# Antibody Fv design against a bacterial DUF982 domain-containing protein

Target, a DUF982 domain-containing protein from Bacteria: MDRLQFEVPVRIAPAPGLPVEEIYSVEQALDFLQNWPARRQGKIHEAAFNACFGATVDVVKTEDACRAFMTFCRVSGLLAKDMMVPGKRGGEARGLRI

Starting heavy and light chains, each numbered sequentially: VH: QVQLVQSGAEVKKPGSSVKVSCKASGGTFSNSIISWVRQAPGQGLEWMGWIVLIRDSINYAQKFQGRVIITADESSNTAYMELNSLKSEDTAVYYCAKIDLELDPDFGFYFPTNKEIWGQGTMVTVSS VL: DIVLTQTPLSLPVSLGDQASISCRSSQSLLYSYGYTYFHWYLQKPGQSPKLLIYKVSNRASGVPDRFSGSGSGTDFTLKISRVEAEDLGVYFCSQLAQRLPITFGAGTKLELK

In silico complex, binder last:
């Protein structure tokens, strides 16, 4: 568990009005990625999934998996405001707008 | 053509150690996982551990933690599995398997592929 | 550790029969983009295991199309539409899902009646 724990949790806001979720580990990131709608699973989702899975088998460093997951969250418009860089937001979430 | 050639059969006494070698020929060694699996006579397959060469990362099954040492020598394309404090229950065929890794071009991560080959096996017999 | 339970442990057949082998995992395996690291191996007498089906349903190189794999979550199946003599041996399922260790089913021996 300690090997797969993120140094800083990834804070996501999946939709307006829903509470912020905190993702503390590779396992929690994989649960989130696994439940992402299939028609919205693009290349960045695949990269995040593969990096996180690679961390579970120690082929990928946990910090690199966290970075890939955070990129997925940013591109998908999921990052909570305190996770975004000043003056910019990640790209729009692909697919969940329906 | 990539092949894995393992060292020959061994007969050992209880309490001794065995070191099995696994040499890759005809392919790239360093972008691989080398996995060790054993099979007792008439029994199924049991994973012992592996080495992820690009990270120099070694993982052992809990059952073998403290008795098994997995190493590799990249200059000779050879992996080794040493099993210490042998018991009669350790009588088995010991296999190495090589799983190729491929670089993800977008994020620079290696991931396991479907390219998997097995060595011929090494019979280790432990008898008093 | 994830336990894989194969049924049956022995499957007697006549040549030309259909055969079906089940493997059930003790917990749900991850699935995305057709990726579940769940494999089937065939070990013929006197040989090392050979990869037969990888990632649930993909045939390894040289594996005839009479072999098919399916499943998700906890339940996985290998089917042989018409058993041939070269298909006899022991079939193992394996998984690498969320973390090590890799685990195997106990095996299913496909044998002539």
């Amino acid at each position: 568990m300690d090997r797969l724990q993120f140094e800083v949790p990834v804070r996501i806001a999946p939709a307006p009005g829903l509470p912020v979720e905190e993702i503390y580990s590779v396992e929690q990131a994989l649960d989130f990625l696994q439940n992402w709608p299939a028609r919205r699973q693009g290349k960045i989702h695949e990269a995040a999934f593969n990096a996180c899975f690679g961390a579970t088998v120690d082929v990928v460093k946990t910090e690199d998996a966290c970075r890939a997951f955070m990129t997925f969250c940013r591109v998908s418009g999921l990052l909570a405001k305190d996770m975004m860089v000043p003056g910019k937001r990640g790209g729009e979430a692909r697919g969940l707008r329906i | 053509q990539v092949q894995l050639v393992q060292s020959g059969a061994e007969v050992k006494k209880p309490g001794s150690s065995v070191k099995v070698s696994c040499k890759a020929s005809g392919g790239t060694f360093s972008n691989s996982i080398i996995s060790w699996v054993r099979q007792a006579p008439g029994q199924g397959l049991e994973w012992m551990g592996w080495i992820v060469l690009i990270r120099d990362s070694i993982n052992y099954a809990q059952k073998f933690q403290g008795r098994v040492i997995i190493t590799a020598d990249e200059s000779s394309n050879t992996a080794y599995m040493e099993l210490n404090s042998l018991k009669s229950e350790d009588t088995a065929v010991y296999y190495c398997a090589k799983i190729d890794l491929e670089l993800d071009p977008d994020f620079g991560f290696y991931f396991p592929t479907n390219k998997e080959i097995w060595g011929q096996g090494t019979m280790v017999t432990v008898s008093s | 550790d994830i336990v894989l339970t194969q049924t049956p442990l022995s499957l007697p057949v006549s040549l030309g029969d259909q055969a079906s082998i089940s493997c059930r995992s003790s917990q749900s395996l991850l699935y995305s983009y057709g990726y579940t690291y769940f494999h089937w191996y065939l070990q013929k007498p006197g040989q090392s295991p050979k990869l037969l089906i990888y990632k649930v349903s993909n045939r390894a190189s040289g594996v005839p199309d009479r072999f098919s794999g399916s499943g998700s979550g906890t339940d996985f199946t290998l089917k042989i539409s018409r058993v041939e003599a070269e298909d006899l041996g022991v079939y193992f399922c394996s998984q690498l899902a969320q973390r090590l260790p890799i685990t195997f089913g106990a095996g299913t021996k496909l044998e002539l009646k």

All structures here are computed, and every effect on binding is a prediction drawn from them rather than a measurement.

## Round 1. Light Arg99Tyr

The predicted verdict on light Arg99Tyr is neutral for binding. In CDR-L3, arginine forms a salt bridge with target Glu27, whereas tyrosine packs against it. Packing may compensate for the lost charge pair, or the pair may contribute little. The parent sequence keeps arginine.

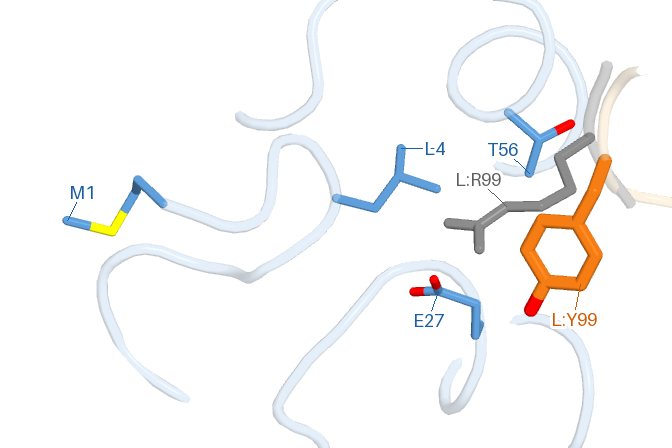
Light Arg99Tyr near target Glu27 and Thr56, with the old side chain gray, the new one orange and target residues blue. In every panel, a dashed line is a polar contact in that particular model; the text goes by what most predictions agree on, which may be fewer bonds.

## Round 2. Light Tyr37Phe

In a word, the prediction for light Tyr37Phe is neutral. This CDR-L1 ring rests against target Phe53 with or without its hydroxyl, suggesting that the aromatic surface is the useful part. Tyrosine stays.

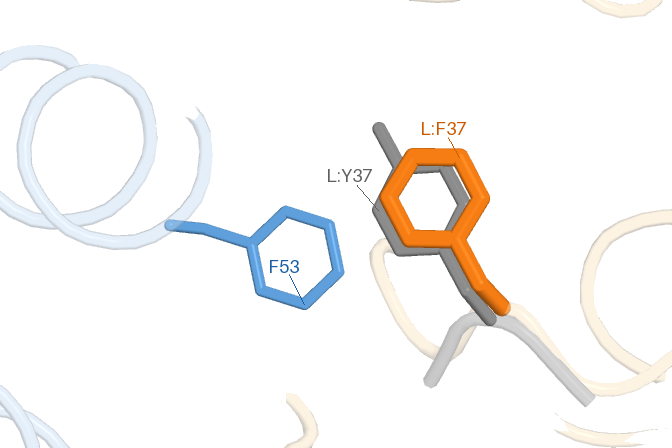
Light Tyr37Phe beside target Phe53.

## Round 3. Heavy Leu101Met

With heavy Leu101Met, predicted affinity is neither gained nor lost. The CDR-H3 leucine packs against target Val59, which the more flexible methionine only grazes. Heavy Trp50 picks up contact with that valine, possibly making up the difference. The edit is not kept.

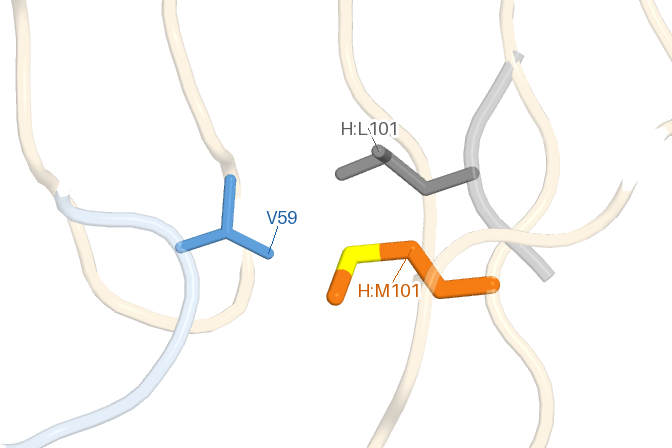
Heavy Leu101Met beside target Val59.

## Round 4. Light Tyr35Asp

When it comes to light Tyr35Asp, predicted binding gets far worse. The CDR-L1 tyrosine lies against target Phe49. The aspartate variant cannot be placed reliably, so its contacts are unknown. Losing the ring and putting a negative charge near target Glu46 are both plausible costs. Tyrosine remains.

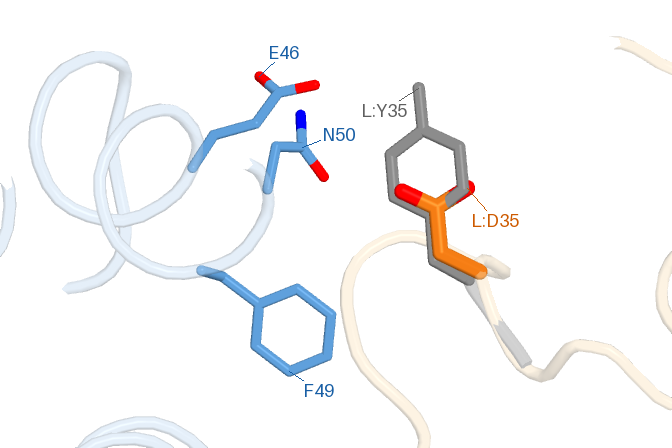
Light Tyr35Asp with target Glu46, Phe49 and Asn50.

## Round 5. Heavy Arg55Gly

The heavy Arg55Gly variant shows reduced binding in the prediction. This CDR-H2 arginine forms a salt bridge with target Asp58, hydrogen-bonds to its backbone and lies along the loop at Asp58, Val59 and Lys61. The glycine model is too uncertain to read, but removing a side chain with so many roles probably loosens the hold on that loop. Arginine is retained.

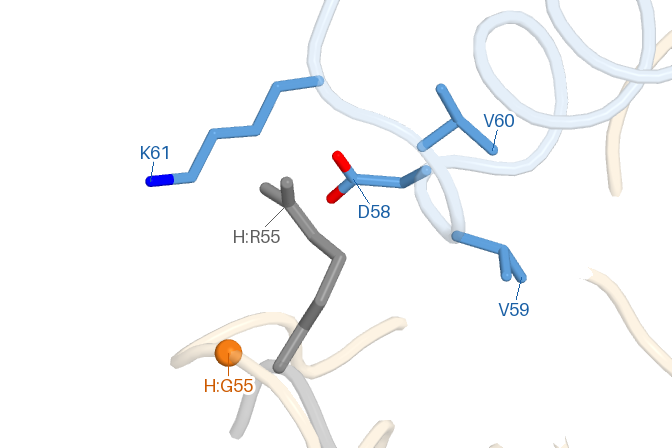
Heavy Arg55Gly beside the target stretch from Asp58 to Lys61.

## Round 6. Light Gln98Arg

Light Gln98Arg is expected to bind more tightly than the parent sequence. The backbone at this CDR-L3 position hydrogen-bonds to target Thr56 both before and after. Arginine adds a salt bridge to target Asp31, so the likely benefit is a long, positive side chain reaching an acidic helix surface while preserving the existing bond. The edit enters the parent sequence.

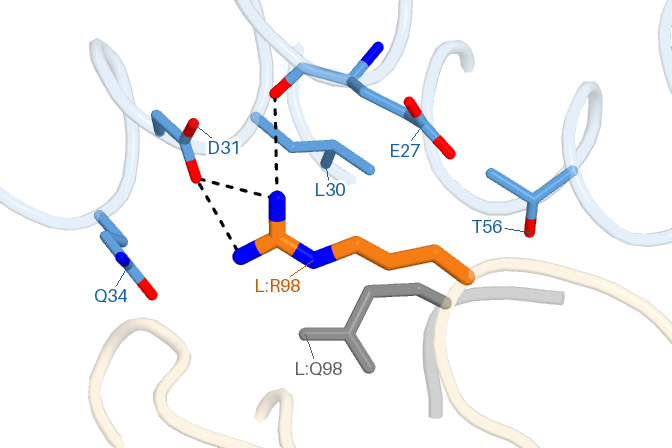
Light Gln98Arg among target Glu27, Leu30, Asp31, Gln34 and Thr56.

## Round 7. Heavy Leu103Glu

The computed verdict on heavy Leu103Glu is stabilizing for binding. Neither side chain at this CDR-H3 position touches the target consistently. Elsewhere, heavy Ser57 gains a hydrogen bond to the backbone of target Asp58 and light Arg98 meets target Phe53, while light Arg99 loses a salt bridge to target Asp2. These shifts do not clearly explain the result, which may be indirect. Glutamate is carried forward.

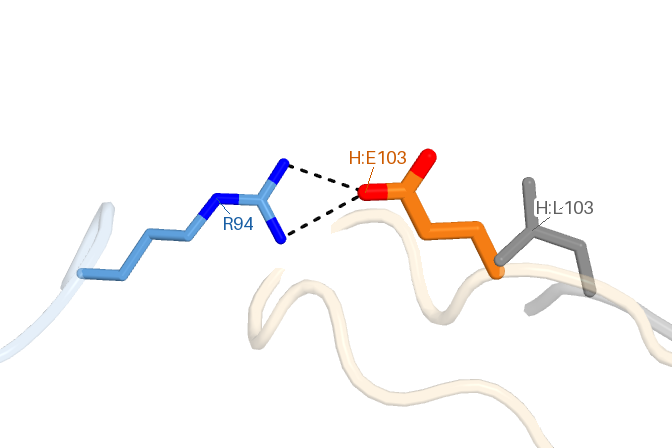
Heavy Leu103Glu with target Arg94.

## Round 8. Light Tyr35Asn

Summed up in a word, the prediction for light Tyr35Asn is worse. Tyrosine now packs against target Glu46 and Phe49, while asparagine reaches only Phe49. Several heavy-chain contacts also disappear. Since neutral asparagine and charged aspartate both fall short, the missing ring is the likely shared cause, with charge perhaps adding to aspartate's larger penalty. The parent sequence is unchanged.

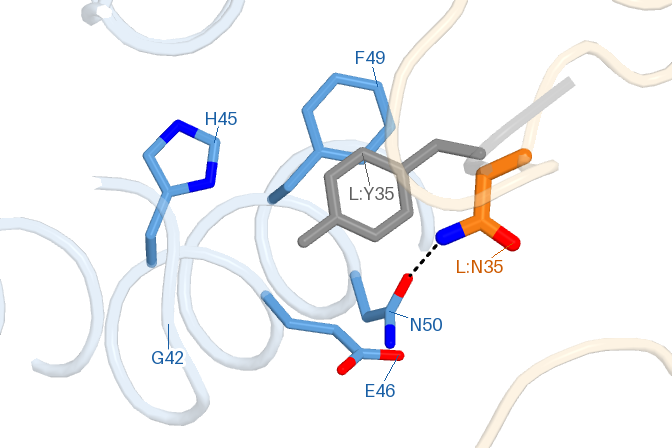
Light Tyr35Asn near target His45, Glu46, Phe49 and Asn50.

## Round 9. Heavy Ser57Gly

As a result of heavy Ser57Gly, predicted affinity is lost. The CDR-H2 serine hydrogen-bonds to the backbone of target Asp58, a residue that glycine hardly reaches. Heavy Phe107 and Phe109 also lose contact with target Ala68 and Ala47, respectively. The missing hydroxyl and a more flexible binder loop could both contribute. Serine stays.

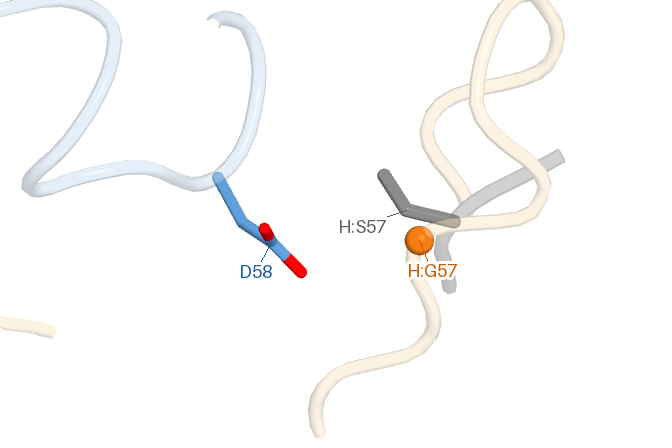
Heavy Ser57Gly beside target Asp58.

## Round 10. Heavy Pro112Phe

With heavy Pro112Phe, modelled binding gets far better. The CDR-H3 proline only brushes target Val59, whereas phenylalanine packs against target Phe53, Val57 and Val59. Neighboring heavy Phe111 also gains contact with target Phe53 and Gly54. The large ring appears to fill an underused hydrophobic patch, and removing proline's backbone constraint may help its neighbor settle. The edit joins the parent sequence.

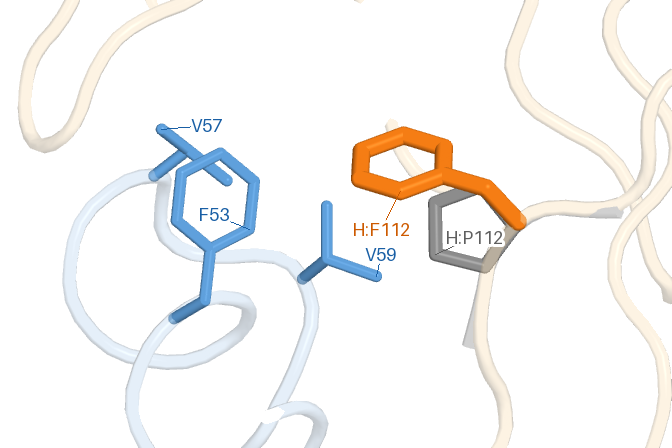
Heavy Pro112Phe with target Phe53, Val57 and Val59.

## Round 11. Light Ser32Lys

The light Ser32Lys variant shows essentially unchanged binding in the model. Serine in CDR-L1 sits against target Gln34, but lysine makes only glancing contact and finds no salt bridge. Light Tyr33 gains packing on target Ala38, while light Arg98 loses packing on target Thr56. The added length and charge seem to offer nothing here, and serine is retained.

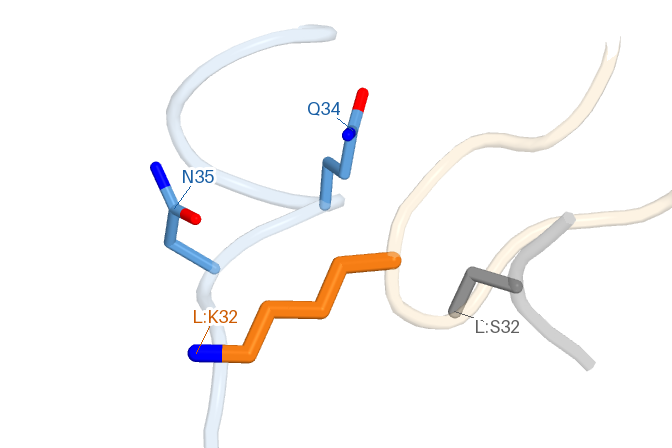
Light Ser32Lys near target Gln34 and Asn35, with the old binder superimposed on the new pose.

## Round 12. Light Arg98Lys

Light Arg98Lys is expected to bind far more loosely than the parent sequence. By now, arginine forms salt bridges with target Glu27 and Asp31, hydrogen-bonds to the Glu27 backbone and packs against target Leu30, Phe53 and Thr56. Lysine retains only the Asp31 bridge and the backbone bond to Thr56.

Positive charge alone therefore seems insufficient. Arginine's broad, flat guanidinium group can engage several partners at once, which probably explains its advantage over both lysine and glutamine. Arginine stays.

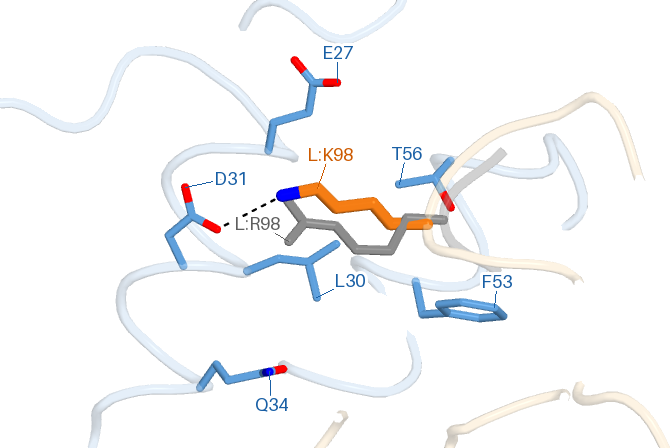
Light Arg98Lys among target Glu27, Leu30, Asp31, Phe53 and Thr56.

## Round 13. Heavy Val52Ile

For heavy Val52Ile, the predicted verdict is neutral. Valine in CDR-H2 packs against target Val59, and the larger isoleucine also reaches target Asp58. However, heavy Phe112 loses contact with target Phe53, and heavy Arg55 and Ser57 rearrange their contacts along the target loop. The gains and losses may cancel. The edit is not adopted.

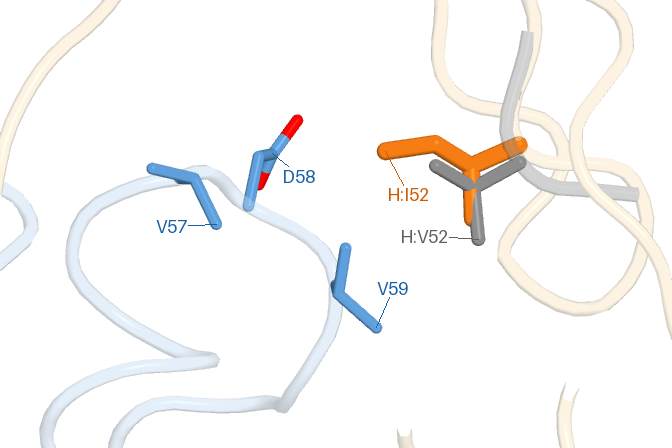
Heavy Val52Ile beside target Val57, Asp58 and Val59.

## Round 14. Heavy Asp106Gln

One word covers the prediction for heavy Asp106Gln: neutral. The CDR-H3 aspartate, paired with target Lys43 in the starting design, now only skims target Ile44. Glutamine packs against Ile44, but heavy Phe107 loses its own contact there, so one contact apparently replaces another. Aspartate remains.

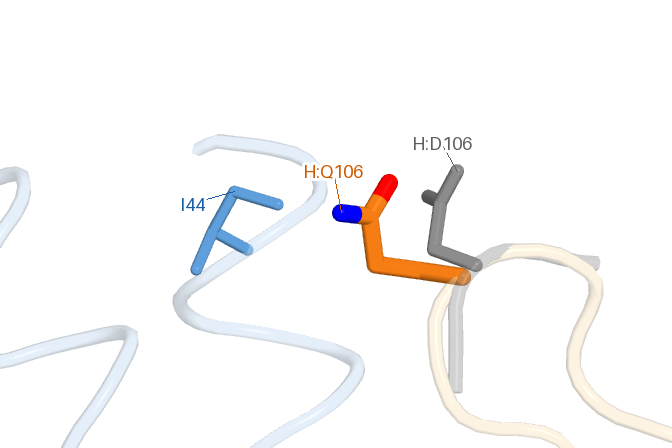
Heavy Asp106Gln beside target Ile44.

## Round 15. Heavy Asp104Gly

As a result of heavy Asp104Gly, predicted affinity drops sharply. The CDR-H3 aspartate makes only marginal contact with target Ala47, and glycine makes no lasting contact, so direct interactions do not explain the size of the effect. Farther away, heavy Trp50, Arg55 and Ser57 change their contacts with the target loop from Asp58 to Val60. Aspartate may support a CDR-H3 shape that glycine lets slip. The edit is dropped.

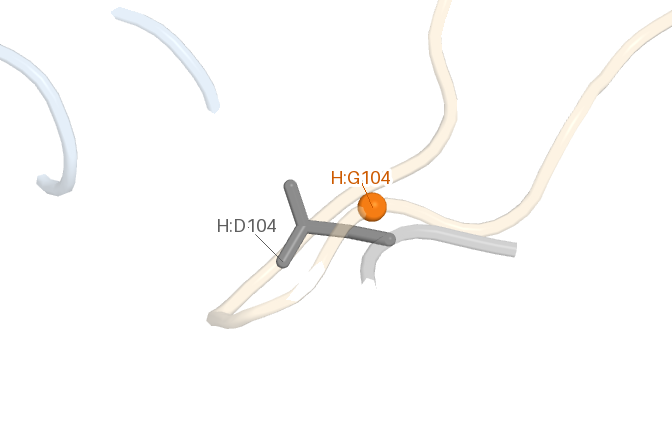
Heavy Asp104Gly, with the old binder superimposed on the new pose and no target residue close enough to draw.

## The resulting design

The best design carries light Gln98Arg + heavy Leu103Glu + heavy Pro112Phe. It is predicted to bind far better than the starting design, and its interface is modelled with confidence.

Final sequences: VH: QVQLVQSGAEVKKPGSSVKVSCKASGGTFSNSIISWVRQAPGQGLEWMGWIVLIRDSINYAQKFQGRVIITADESSNTAYMELNSLKSEDTAVYYCAKIDLEEDPDFGFYFFTNKEIWGQGTMVTVSS VL: DIVLTQTPLSLPVSLGDQASISCRSSQSLLYSYGYTYFHWYLQKPGQSPKLLIYKVSNRASGVPDRFSGSGSGTDFTLKISRVEAEDLGVYFCSQLARRLPITFGAGTKLELK

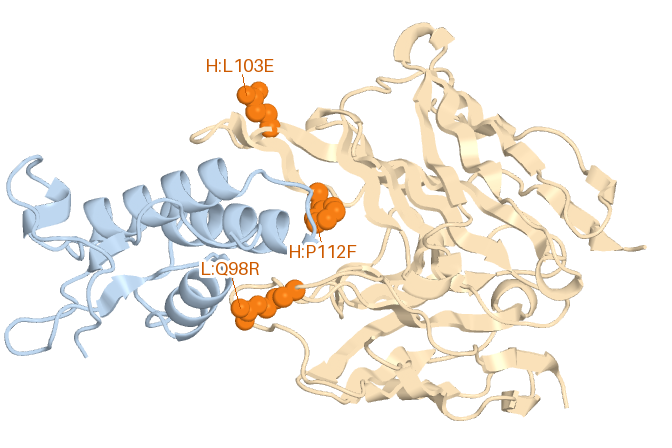
The whole final complex, with the target pale blue, the binder pale orange and side chains that differ from the start as orange spheres.

## What this target wants from a binder

The predictions favor broad hydrophobic coverage of target Phe53, Val57 and Val59. Phenylalanine at heavy 112 spans all three, supported by heavy Trp50, Val52, Leu101 and Phe111, light Leu96 and an aromatic ring at light 37. Heavy Phe107 and Phe109 extend the coverage around target Ala47, though neither is tested by an edit. Beside target Glu46 and Phe49, light 35 favors tyrosine over small polar or acidic side chains.

Two polar sites complete the interface. Target Glu27 and Asp31 favor arginine at light 98, where lysine is a poor substitute. The target loop around Asp58 favors the positive charge of heavy Arg55 and hydrogen bonds from both it and heavy Ser57.

The models also prefer glutamate over leucine at heavy 103 and aspartate over glycine at heavy 104, so a residue with little target contact is not automatically free to change. The substitutions tried at light 32, 37 and 99 and heavy 52, 101 and 106 make little predicted difference. The changes to avoid are removing the ring at light 35, replacing arginine at light 98, and introducing glycine at heavy 55, 57 or 104.